# Nanobody interface with an Actinomycetota flavin reductase family protein

The target was a flavin reductase family protein from Actinomycetota, and the sequence used may represent one domain of it.

Target sequence: MVTADAQAPHSADGWPPPWEPVPLREPNGTGRRTLRDAMARFATGITVLTTGGECHHGMTANAFSSVSLEPPMVLCCVARSAAMHEAIMSARSFAVSVLGADQERLARYFADRGRPRGIAQFEGVGWTPGPHTGAPLLVGALAWLECALAEVYHGGDHSIFLGEVLEARCSSNQQALLFFGGGYHQVMSGGR

The binder was a nanobody (VHH) of 115 residues, numbered sequentially along the chain rather than by an antibody scheme.

Starting design: QVQLQESGGGLVQAGGSLRLSCAASGSIGPIKEMTWYRQAPGKQREWVATMMSKGTIYYASSVEGRFTLSRDNAKNTVYLQMNSLKPEDTAVYYCNLKARRKFYWGQGTQVTVSS

Here is the predicted structure of the unmutated complex.
């Protein structure tokens, strides 16, 4: 590895290089992606957040977490500039579809800023309206949650939406779509 | 039975201002959220602004900078100050309050902005 056109910053056997701290923000406060690079090392699942009612919208998100079992709560983080932010505020609810390994196309679609607006986003997408929220639940997902908006917190350029889970369902599909290193990956099937 | 009453609507010229009020007739307990929606004829209902329980206020992009949501705790009243009004702001405006786990709606007040 050392004697070839090695990719920065890997060692020859893939072990991490010596740790050296890097500031999260450059002195001028612009342009650096150190936090983004560090978070890319944190593997996540992938969700699509959706809203229904009078303002249909969907957006791919991996800034999602369980919060509480009793009462059942989750959170998602949404940029204040994203159309999903206003959509959630308007609907005061949202749904979550946890994407399966074969749904990378949907993940890319609902992250694409050029996608149609409103209900037209869901033309050609398999979905059914959630009974509590009216929000699209995406066909083929691993799991679905419907949430009432419980609280909103400031998080710099994002808001943290705390949702009380109204209903959760799981499918028999257990092969997850993963996000790691800035790309999509799949969980390898068991029994291999 | 708790009822909400909106008031302060009316006819105004473009560029003008109106202040909408929303008052509860009776005890609903501590108000956790207060929201304004609007609906023009033949259009979908549009979210305008929300004040969350901790006092943080969010505005729809179409009204940010022109509208201001506030409350008067002594009067248990919520206000929407609407400045620099445009013909596109013409709608019936609805107040929605969340207290405990219940939502309360008003009957709406008409705002008409003439060009």
């Amino acid at each position: 590895m050392v004697t070839a056109d090695a990719q920065a910053p890997h060692s020859a056997d893939g072990w991490p290089p010596p740790w050296e701290p890097v500031p999260l923000r450059e002195p001028n406060g612009t342009g650096r992606r150190t936090l983004r690079d560090a978070m890319a090392r944190f593997a996540t699942g992938i969700t699509v957040l959706t809203t229904g009612g009078e303002c249909h919208h969907g957006m791919t998100a991996n800034a999602f977490s369980s919060v509480s079992l009793e009462p059942p709560m989750v959170l998602c983080c949404v940029a204040r500039s994203a159309a999903m932010h206003e959509a959630i505020m308007s609907a005061r609810s949202f749904a979550v579809s946890v994407l399966g390994a074969d749904q990378e196309r949907l993940a890319r679609y609902f992250a694409d800023r050029g996608r149609p607006r409103g209900i037209a986003q869901f033309e050609g997408v398999g979905w059914t309206p959630g009974p509590h929220t009216g929000a699209p639940l995406l066909v083929g997902a691993l799991a679905w949650l419907e949430c009432a908006l419980a609280e909103v917190y400031h998080g710099g350029d994002h808001s943290i939406f705390l949702g009380e889970v109204l209903e959760a369902r799981c499918s028999s599909n257990q092969q997850a779509l993963l996000f790691f290193g800035g790309g999509y990956h799949q969980v390898m099937s068991g029994g291999r | 039975q708790v009822q909400l009453q909106e008031s302060g609507g009316g006819l105004v010229q473009a560029g003008g201002s109106l202040r909408l009020s929303c008052a509860a007739s009776g005890s609903i307990g501590p108000i956790k959220e207060m929201t304004w929606y609007r609906q023009a004829p033949g259009k979908q209902r549009e979210w305008v602004a929300t004040m969350m329980s901790k006092g943080t206020i969010y505005y729809a992009s179409s009204v940010e900078g022109r509208f201001t949501l506030s409350r008067d705790n002594a009067k248990n009243t919520v206000y929407l100050q609407m400045n620099s009004l445009k013909p596109e702001d013409t709608a019936v405006y609805y107040c929605n309050l969340k207290a405990r786990r219940k939502f309360y709606w008003g009957q709406g007040t008409q705002v008409t902005v003439s060009s």

The site on the target took in a helical stretch from His85 to Ala91, the loop residue Arg92 just after it, and a strand from Ala148 to His154. The nanobody's CDR2 lay against the strand and helix, its framework met the helix, and CDR1 and CDR3 reached Arg92.

Nothing here was measured: every structure and every effect on binding is a prediction. Each mutant was made from, and compared with, the template, meaning the best design up to that point. Changes always refer to nanobody residues.

## CDR2 and the target's strand

Mutant 1 changed serine 53 to lysine and tyrosine 58 to arginine, both in CDR2. The serine had hydrogen-bonded to the target's Glu151, and the tyrosine had packed against its His85, Met89, Val152 and His154. The mutant was a poorer predicted binder, with no reliable placement on the target. Losing a short hydrogen bond and a broad aromatic surface together may have outweighed any attraction between lysine and Glu151.

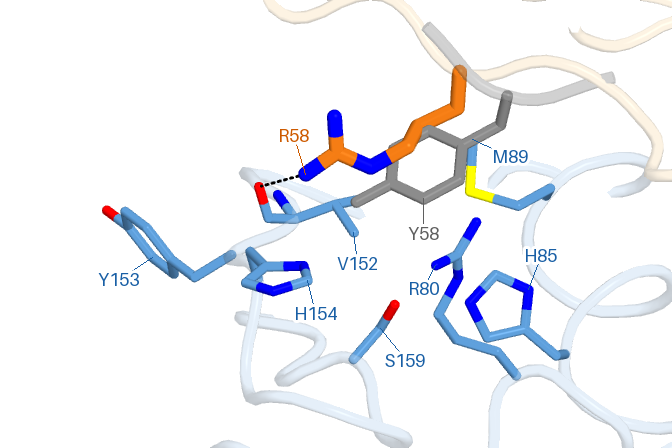
Tyrosine 58 to arginine near the target's His85, Met89, Val152 and His154, with the old side chain gray, the new one orange and target residues blue. Throughout, dashed lines are the polar contacts of just the one model drawn; some don't hold up in repeat predictions, and the text doesn't count them.

Mutant 2 combined glutamate 33 to aspartate in CDR1 with serine 53 to glycine and tyrosine 58 to arginine. The glutamate had only grazed the target's Arg92, Leu149 and Ala150, while the other two held the strand and helix as before. This was a far poorer predicted binder, and its position was uncertain. Glycine has no hydroxyl to offer Glu151, although no single change could be blamed.

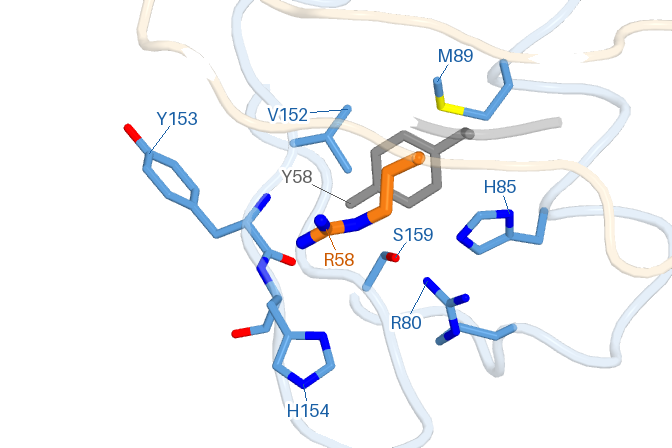
Tyrosine 58 to arginine beside the target's Arg80, His85, Met89 and Val152.

## Arg92 and the neighbouring Glu151

In mutant 3, serine 53 to arginine came with two CDR3 changes, asparagine 96 to aspartate and phenylalanine 103 to leucine. The serine had bonded to the target's Glu151; the asparagine had hydrogen-bonded to its Arg92, against which the phenylalanine packed. A far poorer predicted binder resulted, without a dependable pose. The new charges looked complementary on paper, but a salt bridge also needs suitable distance and geometry, which may have been lacking.

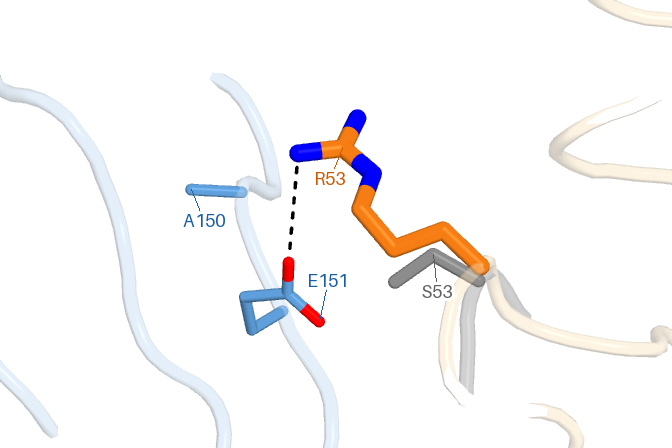
Serine 53 to arginine beside the target's Ala150 and Glu151.

Mutant 4 carried glutamate 33 to arginine, serine 53 to threonine and asparagine 96 to glutamine. The old residues at 33 and 96 had flanked the target's Arg92, and the serine had held Glu151. It came out a far poorer predicted binder, and no clear binding mode emerged. Arginine at 33 might have repelled Arg92, while even modest additions at 53 and 96 could have displaced their hydrogen bonds.

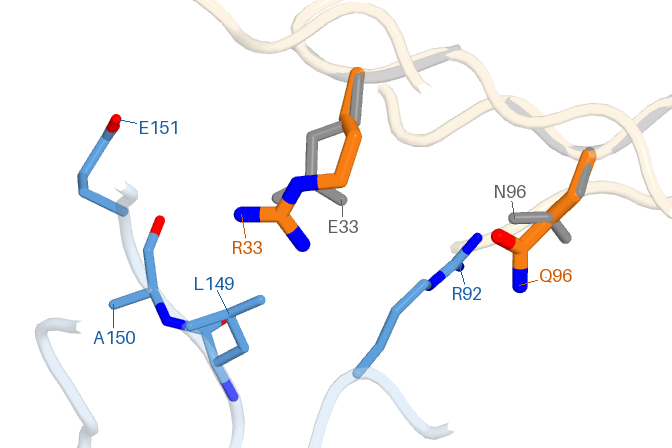
Glutamate 33 to arginine and asparagine 96 to glutamine, overlaid on the template's pose near the target's Arg92, Leu149 and Ala150.

Mutant 5 made three changes: glutamate 33 to valine, serine 53 to lysine and lysine 54 to tyrosine. These sites had lain near the target's Arg92, bonded to Glu151 and packed on Tyr153, respectively. The combination gave a far poorer predicted binder that could not be placed with confidence. Every replacement of serine 53 had accompanied a loss, suggesting that its small hydroxyl side chain mattered, though it was never changed alone.

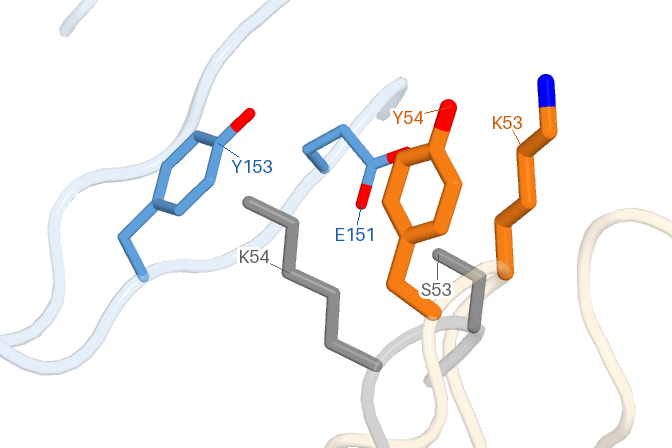
Lysine 54 to tyrosine and serine 53 to lysine beside the target's Glu151 and Tyr153.

## The strand and the edge of CDR3

Mutant 6 paired methionine 52 to proline in CDR2 with arginine 101 to isoleucine in CDR3. The methionine had rested on the target's Glu151 and Val152, whereas the arginine had no lasting contact. The pair produced a far poorer predicted binder with an unresolved pose. Proline shortens the side chain and constrains the backbone, so it may have both removed packing and distorted CDR2.

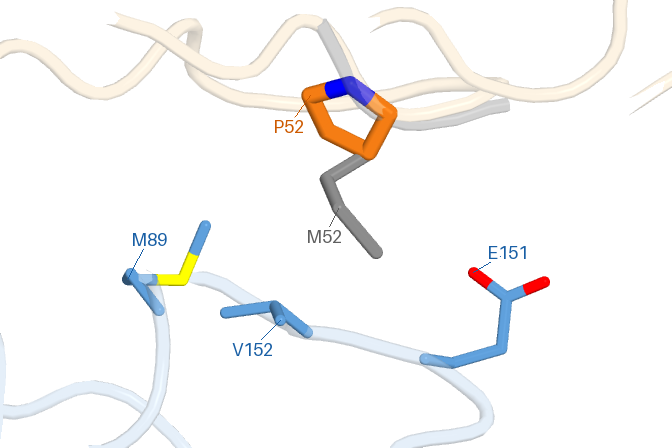
Methionine 52 to proline, overlaid on the template's pose beside the target's Met89, Glu151 and Val152.

Mutant 7 changed glutamate 33 to alanine and arginine 101 to glutamine. The first had brushed the target's Arg92, Leu149 and Ala150, and the second had no steady partner. This too was a far poorer predicted binder, with no trustworthy placement. Such sparse contacts did not explain the loss, though the negative charge near Arg92 may have been useful.

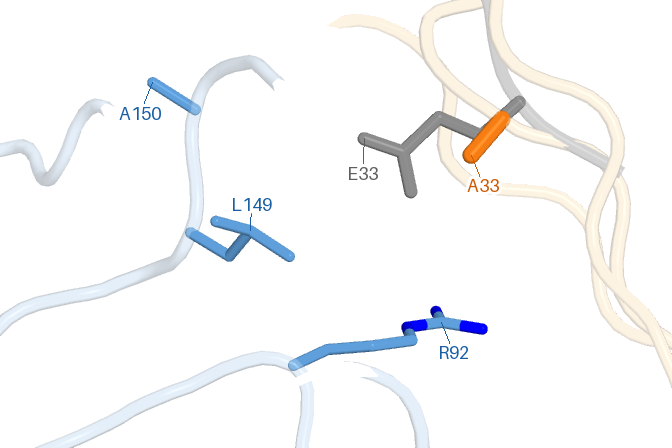
Glutamate 33 to alanine, overlaid on the template's pose near the target's Arg92, Leu149 and Ala150.

## CDR2 between Met89 and His154

Mutant 8 altered CDR2 with threonine 50 to phenylalanine and threonine 56 to arginine. These threonines had packed on the target's Met89 and His154, respectively. The result was a far poorer predicted binder whose orientation remained uncertain. Both replacements were much larger, and may not have fitted where the two surfaces already met.

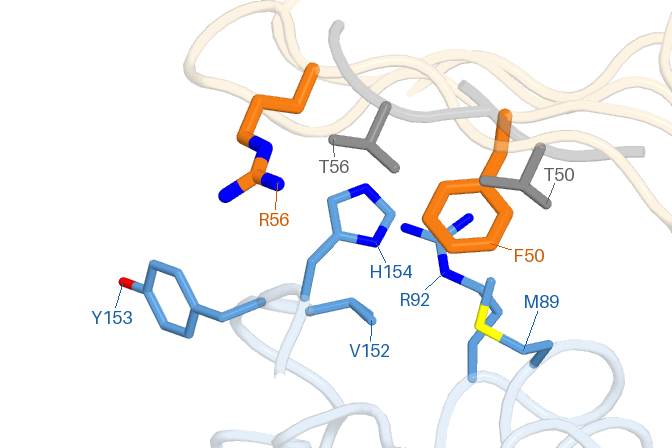
Threonine 50 to phenylalanine and threonine 56 to arginine near the target's Met89, Val152 and His154.

Mutant 9 took threonine 50 to isoleucine and tyrosine 58 to serine. Both old residues had touched the target's Met89, and the tyrosine also covered His85, Val152 and His154. It was a poorer predicted binder and lacked a reliable pose. Serine was probably too short to reach this patch, and the extra hydrophobic bulk of isoleucine may have been no substitute.

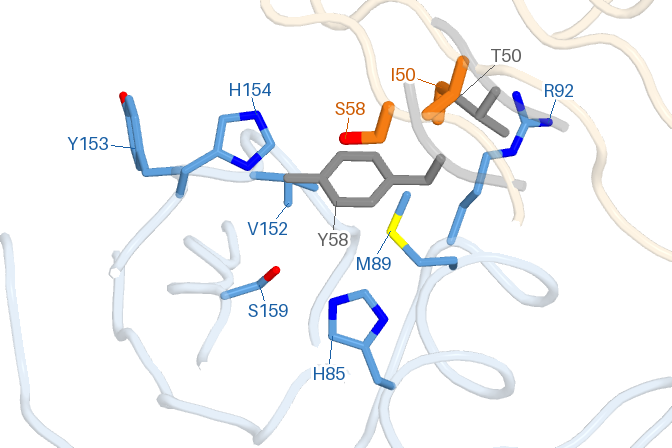
Tyrosine 58 to serine and threonine 50 to isoleucine near the target's His85, Met89, Val152 and His154.

## Contacts spanning the strand and Arg92

Mutant 10 joined lysine 54 to valine with asparagine 96 to aspartate. The lysine had lain against the target's Tyr153, and the asparagine had hydrogen-bonded to Arg92. Together the changes made a poorer predicted binder, again without a settled position. Aspartate at 96 had now featured in two losses, hinting that the neutral amide suited this spot, although valine could also have been responsible.

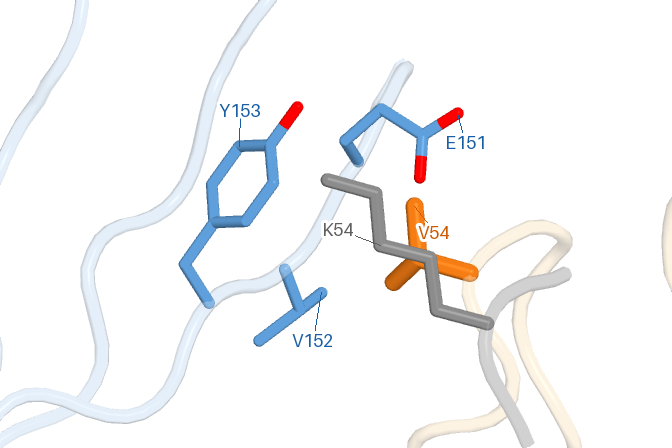
Lysine 54 to valine beside the target's Glu151, Val152 and Tyr153.

Mutant 11 combined glutamate 33 to aspartate, tyrosine 58 to glutamine and phenylalanine 103 to aspartate. The glutamate had skimmed the target's Arg92, the phenylalanine had packed on it, and the tyrosine had spanned helix and strand. This was a better predicted binder and became the template. Both aspartates formed salt bridges with Arg92, while Gln58 kept the packing on Met89 and Val152 and hydrogen-bonded to the target's Arg80.

Elsewhere, the nanobody's Thr56 gained packing and a hydrogen bond to the backbone of the target's Val152, its Lys54 left Tyr153, and its Lys98 came close to the like-charged Arg92. The new polar pairings plausibly drove the gain, but their shares could not be separated.

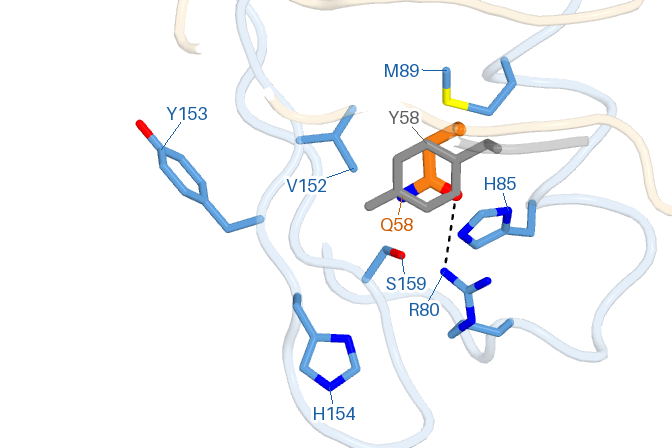
Tyrosine 58 to glutamine beside the target's Arg80, Met89 and Val152.

Mutant 12 changed methionine 52 to histidine and aspartate 103 to glutamine. In the new template, the methionine had packed on the target's Leu149, Glu151 and Val152, and the aspartate had paired with Arg92. A far poorer predicted binder came out, with no convincing pose. A rigid, polar ring may have fitted the strand less well than flexible methionine, and glutamine gave up the charge pairing.

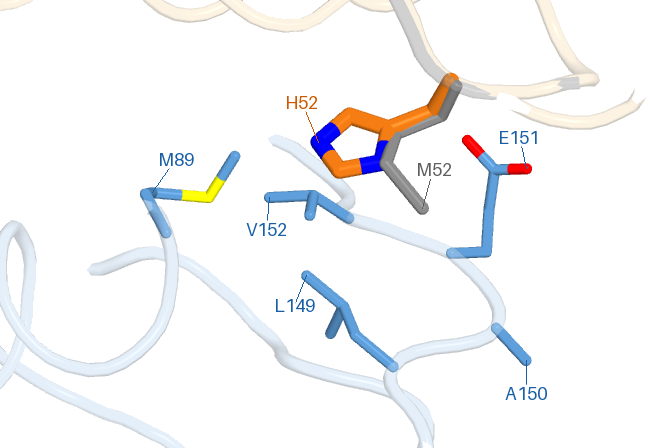
Methionine 52 to histidine, overlaid on the template's pose near the target's Leu149, Glu151 and Val152.

## Glu151, Val152 and the CDR3 side of Arg92

Mutant 13 had lysine 54 to glycine and threonine 56 to asparagine. The lysine had packed on the target's Glu151, and the threonine had touched Val152 and bonded to its backbone. It was about as good a predicted binder as the template, which was retained. The backbone of Gly54 and the new Asn56 both hydrogen-bonded to Glu151, and Asn56 kept the bond to Val152. These gains may simply have balanced the lost packing.

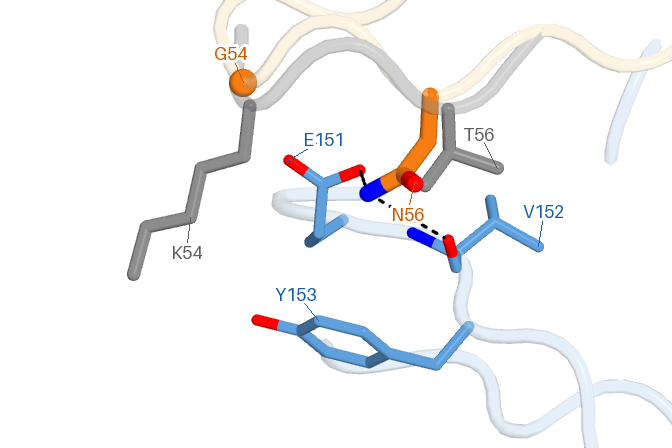
Threonine 56 to asparagine and lysine 54 to glycine beside the target's Glu151, Val152 and Tyr153.

Mutant 14 changed lysine 98 to arginine and aspartate 103 to phenylalanine, the starting residue there. The lysine had sat near the positive charge of the target's Arg92, with which the aspartate had formed a salt bridge. The mutant was a better predicted binder, and both changes were carried forward. Arg98 still faced a like charge, but it packed on Arg92 and hydrogen-bonded to the backbone of the target's Leu149, while Phe103 packed on Arg92 again. Flat guanidinium groups can stack despite their charge, which may have helped. The salt bridge from 103 was apparently dispensable in this setting.

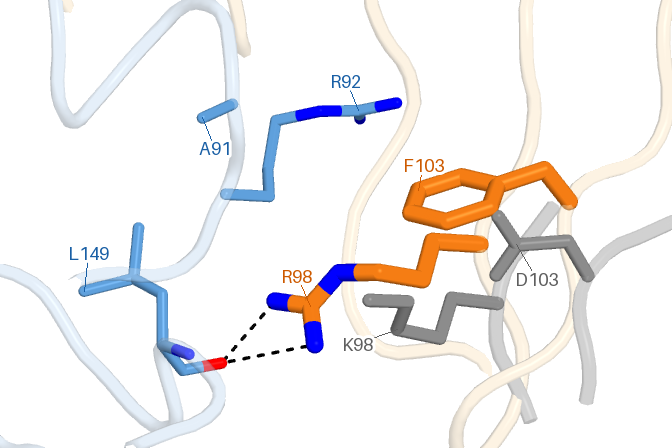
Lysine 98 to arginine and aspartate 103 to phenylalanine around the target's Ala91, Arg92 and Leu149.

Mutant 15 paired lysine 54 to serine with threonine 56 to asparagine. The lysine had rested on the target's Glu151, while the threonine had packed on Val152 and His154 and bonded to the Val152 backbone. These changes yielded a better predicted binder, which became the template. Ser54 and Asn56 both hydrogen-bonded to Glu151, and Asn56 also packed on it and kept the backbone bond, although the nanobody's Met52 lost touch with Val152. The serine hydroxyl may explain the contrast with glycine in mutant 13, but the templates also differed.

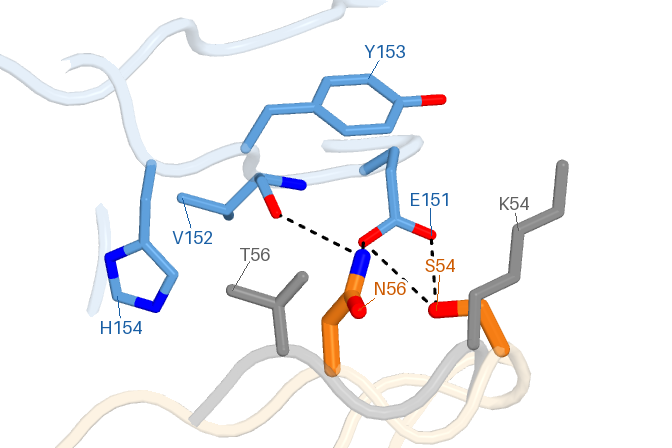
Threonine 56 to asparagine and lysine 54 to serine near the target's Glu151, Val152, Tyr153 and His154.

Mutant 16 combined glutamine 58 to arginine, arginine 98 to proline and phenylalanine 103 to histidine. The glutamine had packed on the target's Met89 and Val152, the other two had lain against Arg92, and the arginine had also bonded to the Leu149 backbone. This was a far poorer predicted binder with no dependable placement. Proline could not supply arginine's side-chain contacts and may have bent CDR3, while arginine at 58 might have been repelled by the target's Arg80.

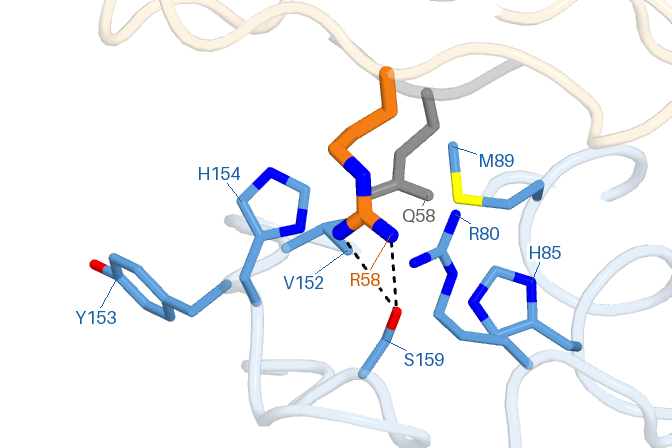
Glutamine 58 to arginine beside the target's Arg80, Met89 and Val152.

## The complete interface

Mutant 15 was the best design overall, a far better predicted binder than the start, with a confidently modelled interface. It differed from the start by Asp33, Ser54, Asn56, Gln58 and Arg98.

Final design: QVQLQESGGGLVQAGGSLRLSCAASGSIGPIKDMTWYRQAPGKQREWVATMMSSGNIQYASSVEGRFTLSRDNAKNTVYLQMNSLKPEDTAVYYCNLRARRKFYWGQGTQVTVSS

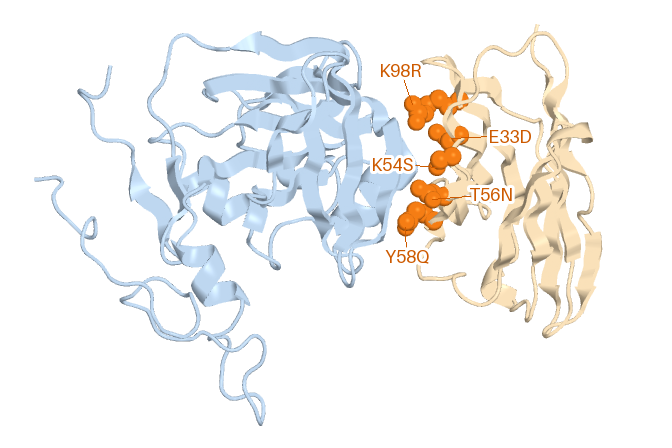
The whole final complex, with the target pale blue, the nanobody pale orange and the side chains that differ from the start as orange spheres.

The predictions favored surrounding the target's Arg92 with varied chemistry: a short acid at nanobody position 33, neutral hydrogen-bonding groups from Thr35, Tyr37 and Asn96, and flat surfaces from Arg98 and Phe103. Along the target's Glu151 and Val152, they favored small polar side chains at 53, 54 and 56, with flexible methionine at 52. Against the target's Met89, they favored compact threonine at 50 and glutamine at 58.

The unchanged framework also carried the modelled interface. Its Trp47 lay on the target's Glu86, Met89 and Ser90, its Ser61 bonded to Glu86, and its Arg45 and Glu64 paired with the target's Glu54 and Arg80, respectively. In CDR3, Arg101 ended up contacting the target's His132 and Leu166.

The predictions disfavored designs with serine 53 replaced, the acid at 33 removed, more bulk at 50, a ring at 52, arginine at 56 or 58, aspartate at 96 or proline at 98. Each of these was tried only alongside other changes, so they are cautions rather than isolated effects.